# Editing a nanobody against a Rhodobacterales CdiI domain protein

The starting design is a 117-residue nanobody that sits mostly on loops of its target, a CdiI immunity protein domain-containing protein from Rhodobacterales.

Target sequence: MVSLDSWKRTMFLLCGPETYDPDALKAGLEIDPDDSRRFRERFEAVLRYRPLTADEYEKDIGFHFDNDEEMYGYLRAMFDFLFQRGPFPE

Starting nanobody: EVQLVESGGGLVQPGRSLTLSCAASGFTISSRAMGWYRQAPGKQRELVAAILGGMTAAADSVKGRFTISRDNAKNSIYLQMNSLRPEDTALYYCAAKQRGRPGEKYWGQGTQVTVSS

A model of the two together, with the target as the first chain:
């Protein structure tokens, strides 16, 4: 799986407030199955072990959440969109 | 047809306030990532503030001074701009993410904000 820092950088570049382009992230993950699997595994670990606080997420990626629960709810919706045919996370 | 129409720009003195409005038609804003961008002459367009569901972001240069908000009943977003400075002078644009279209947004035509003595 990718590092937590690599995962955060990808989320900043494609799902941060300036660009906010989950469609582009999803398309990129469909190009290389090995990169997709490594990214998915880190994302699963993020959702399972919850290593980030809302303040850290805001600092590193840019979106403000009122609390960790709201942030992880959003991250689950993003995971479902990217990997499980969920609706666009907005 | 999707349209975004900005309003509320004008000429103001430093230290004053303005509220920008962006009225959306052709879609419901509560389902869209939206934001305010600005472009000063000779500079690249930059994000000012964004709103997505219940979460927001603001550029470091405007944190504490500018606030983005949403009014679902009016299908509009707003930018409250306080403590305006000459460097805030720019054309301000409203934008919304086009779902299913990598790299694409709907854009308004912009409203001019000029901060000068």
């Amino acid at each position: 799986m990718v590092s937590l820092d690599s995962w955060k950088r990808t989320m900043f570049l494609l799902c941060g407030p300036e660009t906010y382009d989950p469609d582009a992230l999803k398309a990129g993950l469909e190009i290389d199955p090995d990169d997709s699997r490594r990214f998915r595994e880190r994302f699963e670990a993020v959702l399972r072990y919850r290593p980030l606080t809302a303040d850290e997420y805001e600092k590193d990626i840019g979106f403000h959440f009122d609390n960790d629960e709201e942030m992880y709810g959003y991250l689950r919706a993003m995971f479902d969109f990217l990997f499980q045919r969920g609706p666009f996370p907005e | 047809e999707v349209q975004l129409v900005e309003s509320g720009g004008g000429l103001v003195q430093p230290g004053r306030s303005l509220t920008l409005s962006c009225a959306a038609s052709g879609f419901t804003i509560s389902s869209r990532a939206m934001g305010w961008y600005r472009q000063a002459p000779g500079k690249q367009r930059e994000l000012v503030a964004a709103i997505l569901g219940g979460m927001t972001a603001a550029a470091d240069s405007v944190k504490g001074r500018f606030t983005i908000s949403r009014d679902n009943a009016k299908n509009s977003i707003y930018l409250q701009m306080n403590s305006l400075r000459p460097e805030d002078t720019a054309l301000y644009y409203c934008a919304a993410k086009q779902r299913g279209r990598p790299g694409e947004k709907y854009w308004g035509q912009g409203t001019q904000v000029t901060v000068s003595s």

Numbering runs sequentially along each chain, not by an antibody scheme. The binder's CDR2 covers target Pro17, Tyr20, Phe63, Phe65 and Tyr74, while CDR3 meets the acidic target residues Asp21, Asp23 and Glu90. CDR1 and the framework add contacts around target Pro17, Glu18 and Tyr20. All structures and binding changes here are computed predictions, not observations.

## Thr56Glu

Predicted affinity after Thr56Glu stands about level with that of the starting design, so threonine stays. Both residues hydrogen-bond to target His64 backbone to backbone, which needs no particular side chain.

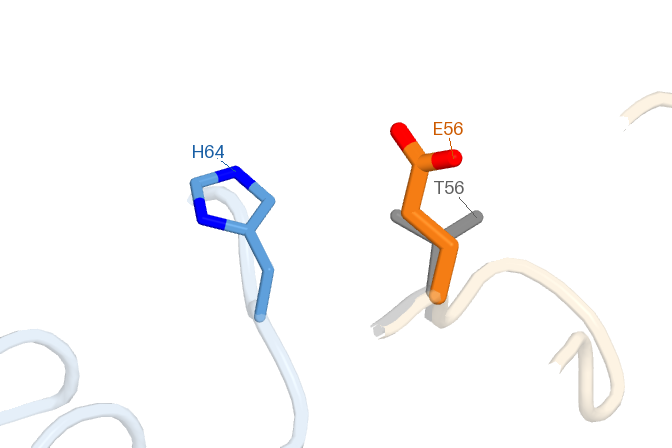
Thr56Glu beside target His64, with the old side chain gray, the new one orange and the target blue. Dashes in these pictures mark polar contacts in a single prediction; only those that persist from model to model count as bonds in the text.

## Arg32Gln and Gly53Ala

On this prediction, Arg32Gln with Gly53Ala would make binding weaker. Both original residues graze target Glu90. Afterward, Ala53 rests against it, Gln32 has no lasting contact, and binder Arg101 loses its backbone hydrogen bond to target Asp23. Either lost positive charge or added bulk could be responsible.

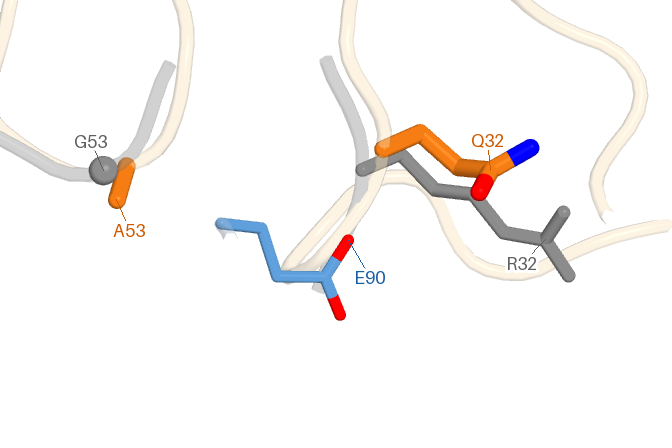
Arg32Gln and Gly53Ala with target Glu90.

## Lys97Leu

Lys97Leu may render the binder less potent than the best design so far, as modelled. Leucine keeps contact with target Phe88 and reaches Tyr20, but gives up lysine's salt bridges to Asp21 and Asp23. Binder Arg99 picks up a bridge to target Asp23, apparently without making up the loss.

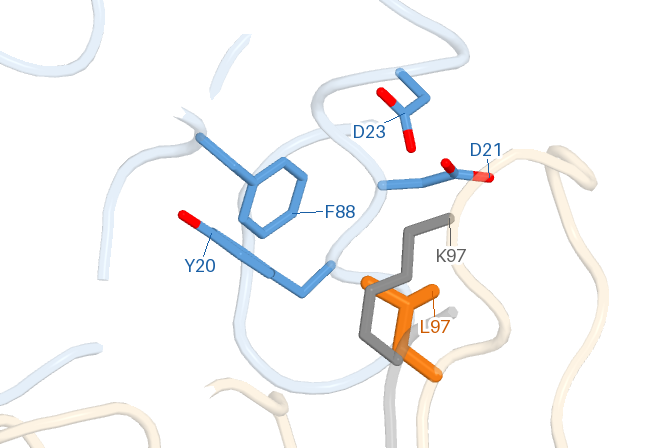
Lys97Leu among target Tyr20, Asp21, Asp23 and Phe88.

## Gly53Ile

Computed affinity after Gly53Ile falls below that of the best design so far. Isoleucine presses against target Glu90, while binder Arg101 and Lys105 lose hydrogen bonds to target Asp23 and Thr19, respectively. As with alanine, a nonpolar group beside this carboxylate may nudge the binder out of place.

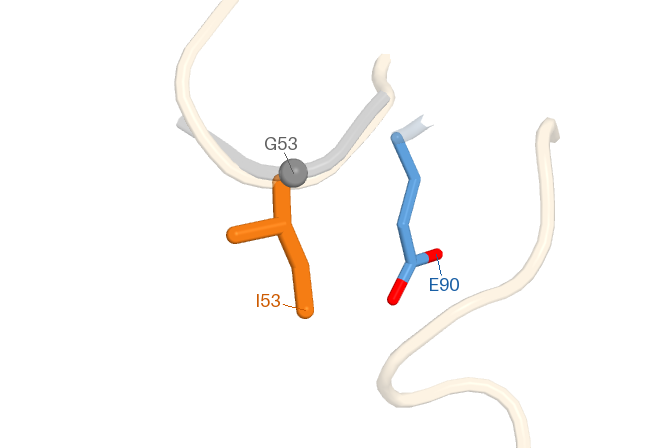
Gly53Ile beside target Glu90.

## Lys97Gly

Lys97Gly is predicted to make binding far weaker. No reliable bound arrangement emerges, so the new contacts are unknown. Glycine can supply neither the charge for target Asp21 and Asp23 nor the packing against Phe88 that leucine retains, which may explain the larger drop.

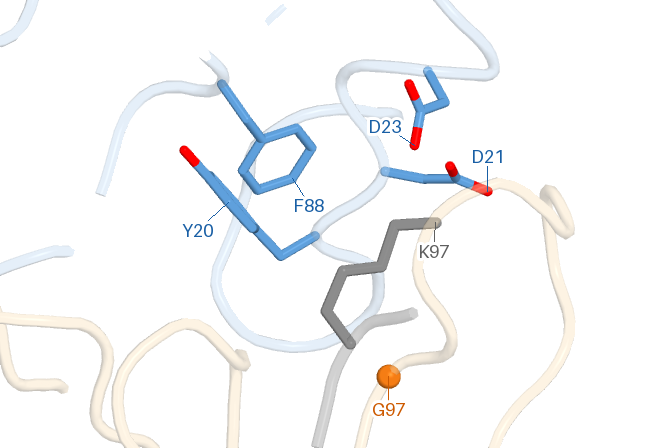
Lys97Gly with target Tyr20, Asp21, Asp23 and Phe88.

## Ala33Arg and Leu52Trp

Ala33Arg with Leu52Trp may leave the binder far less potent, by this prediction. Both original residues touch target Tyr20, and Leu52 also meets target Phe63 and Glu90. The edited binder cannot be placed with confidence. Crowding is plausible, but either edit could cause it.

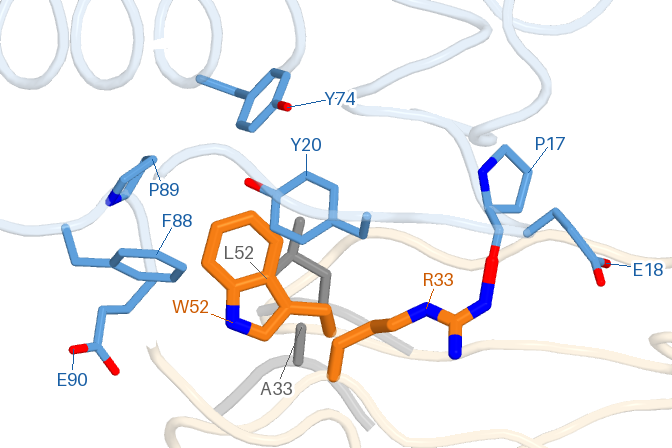
Ala33Arg and Leu52Trp with target Pro17, Glu18, Tyr20, Tyr74, Phe88, Pro89 and Glu90.

## Leu52Ile

Predicted affinity after Leu52Ile stands above that of the starting design, and the edit is carried forward. Isoleucine keeps the contacts with target Tyr20, Phe63 and Glu90, and binder Met55 now reaches Tyr20 too. Branching closer to the backbone may let CDR2 settle better against the aromatic rings.

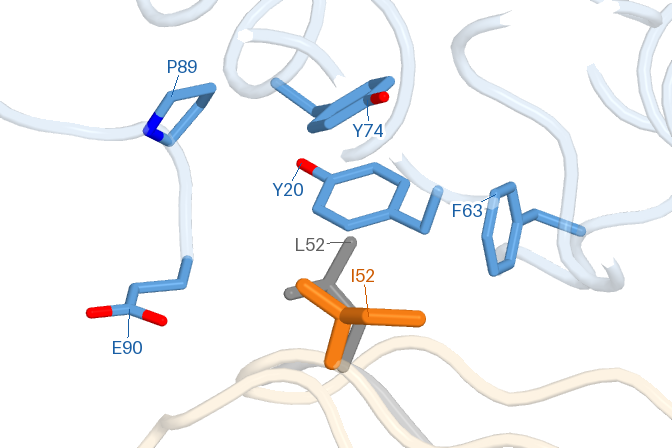
Leu52Ile among target Tyr20, Phe63, Tyr74, Pro89 and Glu90.

## Ala33Met and Ala57Val

On this prediction, Ala33Met with Ala57Val would make binding far weaker. Beforehand, Ala33 lies against target Tyr20 and its backbone bonds to Glu90, while Ala57 meets target Pro17 and Phe63. No dependable pose remains, perhaps because one or both sites lack room for a larger side chain.

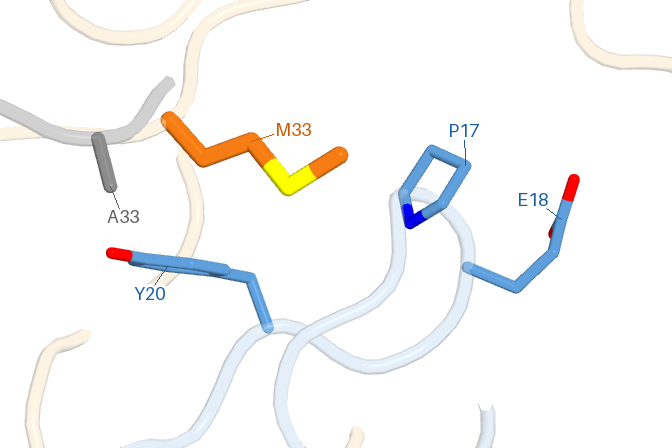
Ala33Met with target Pro17, Glu18 and Tyr20.

## Gln98Pro and Arg99Ile

Gln98Pro with Arg99Ile is expected to render the binder less potent than the best design so far. Position 98 only brushes target Asp23 either way. Ile99 still touches target Phe88 but loses arginine's salt bridge to Glu90. That loss may matter, although proline could also constrain the loop.

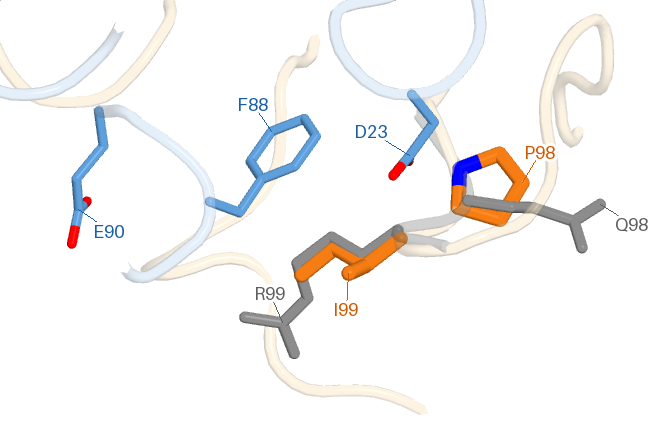
Gln98Pro and Arg99Ile with target Asp23, Phe88 and Glu90.

## Arg99Ala

Modelled affinity after Arg99Ala sits below that of the best design so far. Alanine loses target Phe88 and Glu90 and merely skims Asp23. As in the previous design, binder Ala33, Lys97 and Arg101 also lose contacts, suggesting that arginine helps seat other parts of the interface.

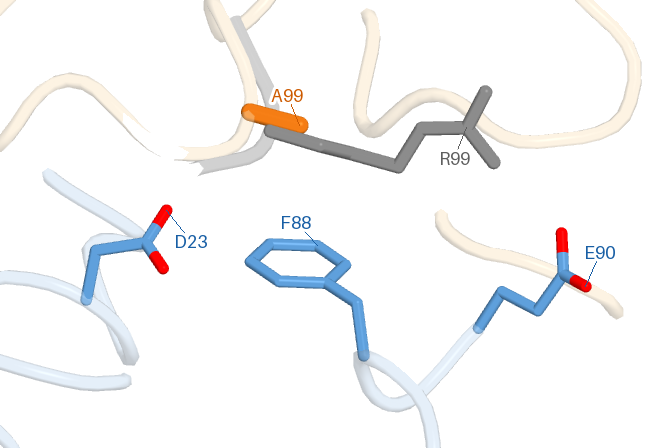
Arg99Ala with target Asp23, Phe88 and Glu90.

## Ile52Val and Thr56Leu

On this prediction, Ile52Val with Thr56Leu would make binding stronger, and both are carried forward. Val52 still meets target Tyr20, Phe63 and Glu90, and Leu56 keeps the backbone bond to target His64. Binder Met55 loses target Tyr20. These contacts do not explain the gain, and neither edit can take sole credit.

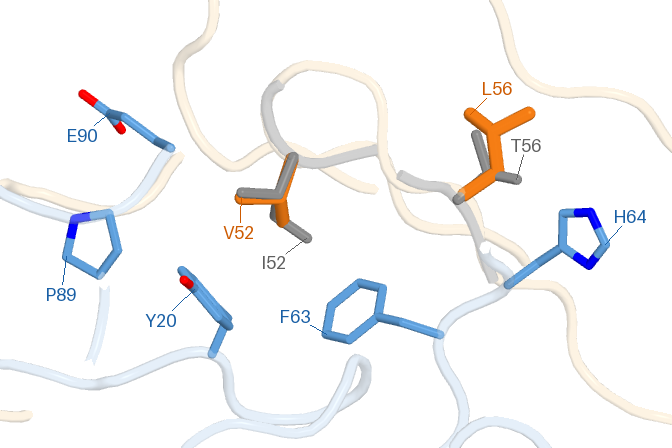
Ile52Val and Thr56Leu with target Tyr20, Phe63, His64, Pro89 and Glu90.

## Leu56Ser

Leu56Ser may render the binder less potent than the best design so far, as computed. The backbone bond to target His64 survives and binder Met55 regains target Tyr20, so the contacts offer no clear cause. Small serine may support the local backbone shape less well.

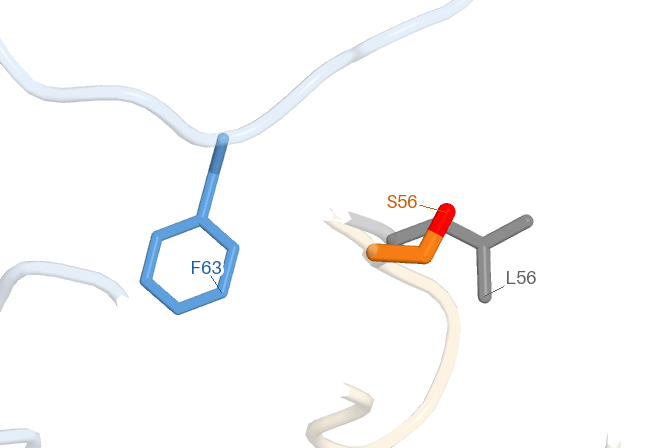
Leu56Ser near target Phe63.

## Leu56Glu

Predicted affinity after Leu56Glu is roughly level with that of the best design so far, so leucine stays. As with serine, the bond to target His64 holds and binder Met55 regains target Tyr20. Since glutamate is tolerated, polarity alone seems unlikely to explain serine's result.

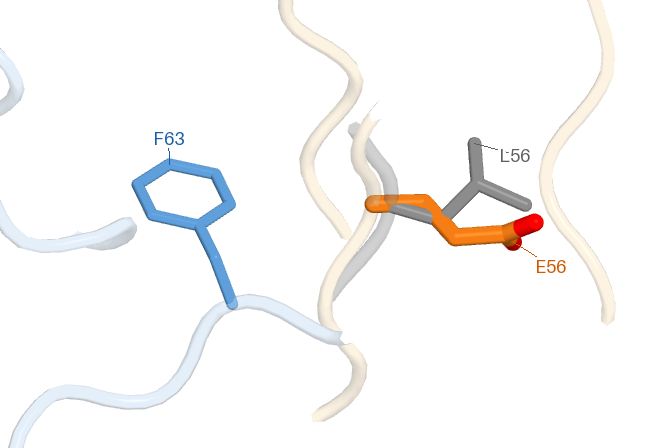
Leu56Glu near target Phe63.

## Ser31Arg and Gly103His

Ser31Arg with Gly103His would make binding far weaker, as modelled. Arg31 adds a salt bridge to serine's contact with target Glu90. His103 loses glycine's backbone bond to target Asp21 and hardly reaches Thr19. Binder Ala33 loses its bond to target Glu90, and binder Tyr37 its bond to target Glu18. Despite some new contacts, the interface appears to shift unfavorably, and either edit could drive that.

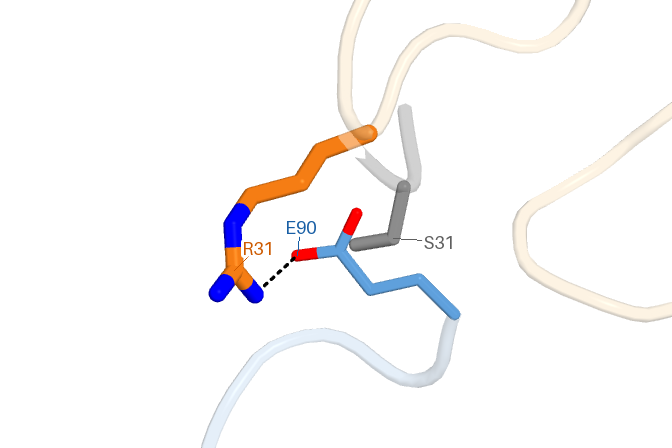
Ser31Arg beside target Glu90.

## Met55Ile

Met55Ile is predicted to leave the binder far less potent. Methionine lies against target Phe63, Phe65 and Tyr74, whereas the isoleucine design has no trustworthy placement. A flexible, unbranched chain probably fits among these rings in a way a branched one cannot.

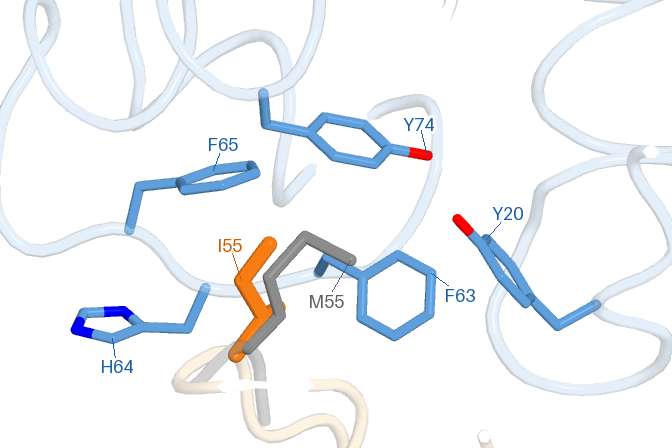
Met55Ile, laid onto the earlier design's pose, with target Tyr20, Phe63, His64, Phe65 and Tyr74.

## Lys105His

Computed affinity after Lys105His stands far below that of the best design so far. Lysine only grazes target Glu18 and Tyr20 at this stage. Histidine bonds to the Glu18 backbone, but binder Tyr37 loses its own bond there, and binder Ala33 and Val52 lose contacts with target Glu90. This rearrangement, or reduced positive charge near an acidic surface, may be the cost.

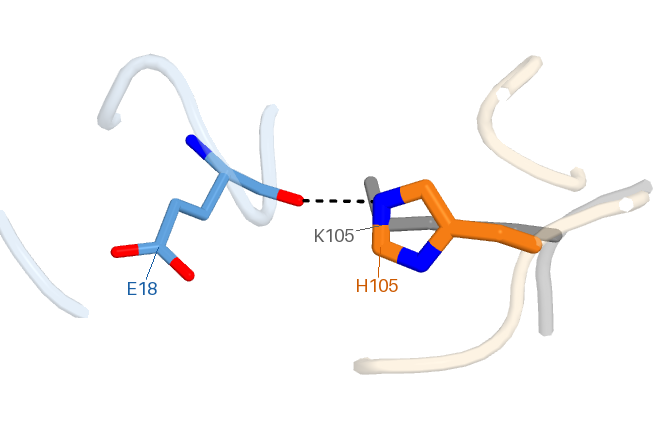
Lys105His beside target Glu18, with the old binder laid onto the new pose.

## Arg101His

On this prediction, Arg101His would make binding far weaker. Arginine bonds to target Asp23 through its backbone, while histidine holds no persistent contact. That alone hardly explains so large a drop, so longer-range attraction or loop shape may contribute.

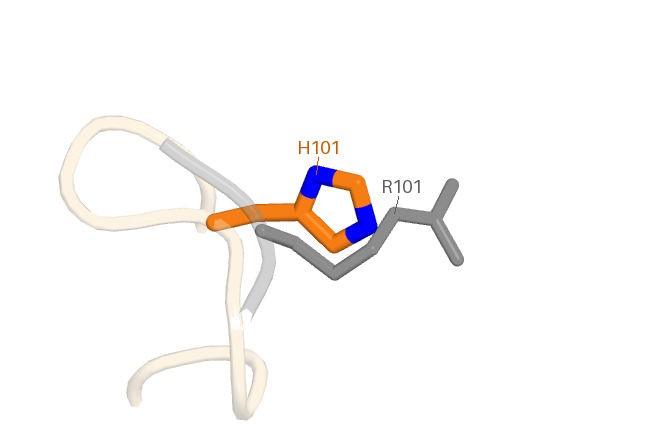
Arg101His, with the old binder laid onto the new pose and no target residue near enough to draw.

## The final design: Leu52Val and Thr56Leu

The best design overall carries Leu52Val, reached by way of isoleucine, and Thr56Leu. It is predicted to bind far better than the start, with moderate confidence in the modelled interface.

Final nanobody: EVQLVESGGGLVQPGRSLTLSCAASGFTISSRAMGWYRQAPGKQRELVAAIVGGMLAAADSVKGRFTISRDNAKNSIYLQMNSLRPEDTALYYCAAKQRGRPGEKYWGQGTQVTVSS

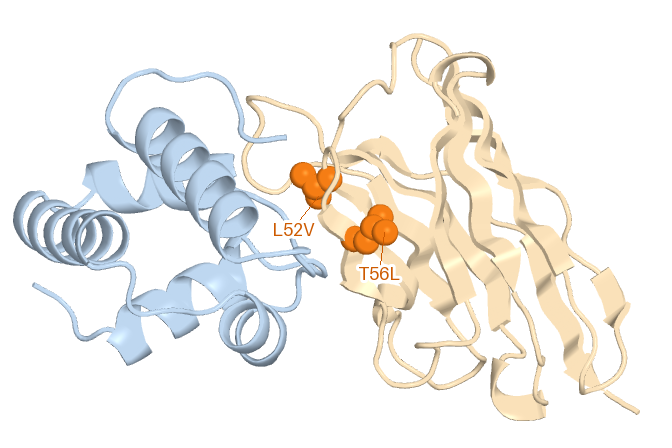
The final complex, with the target pale blue, the binder pale orange and the Leu52Val and Thr56Leu side chains as orange spheres.

## What this target wants

Against the target's aromatic patch, the predictions favor a compact, branched hydrophobic residue at binder position 52 and flexible methionine at 55. They also favor keeping alanine at 33 and 57, though that evidence comes only from paired edits. Position 56 binds through its backbone, with leucine and glutamate about equal and serine poorer.

Against the target's acidic residues, the predictions favor a positively charged CDR3. Binder Lys97 pairs with target Asp21 and Asp23, and binder Arg99 with target Glu90. Binder Arg101 and Lys105 are strongly preferred to histidine even without salt bridges.

The predictions argue against bulk at binder position 53, isoleucine at 55 and stripping charge from CDR3. They also favor preserving the existing backbone hydrogen bonds, since designs that trade these for new contacts fare worse.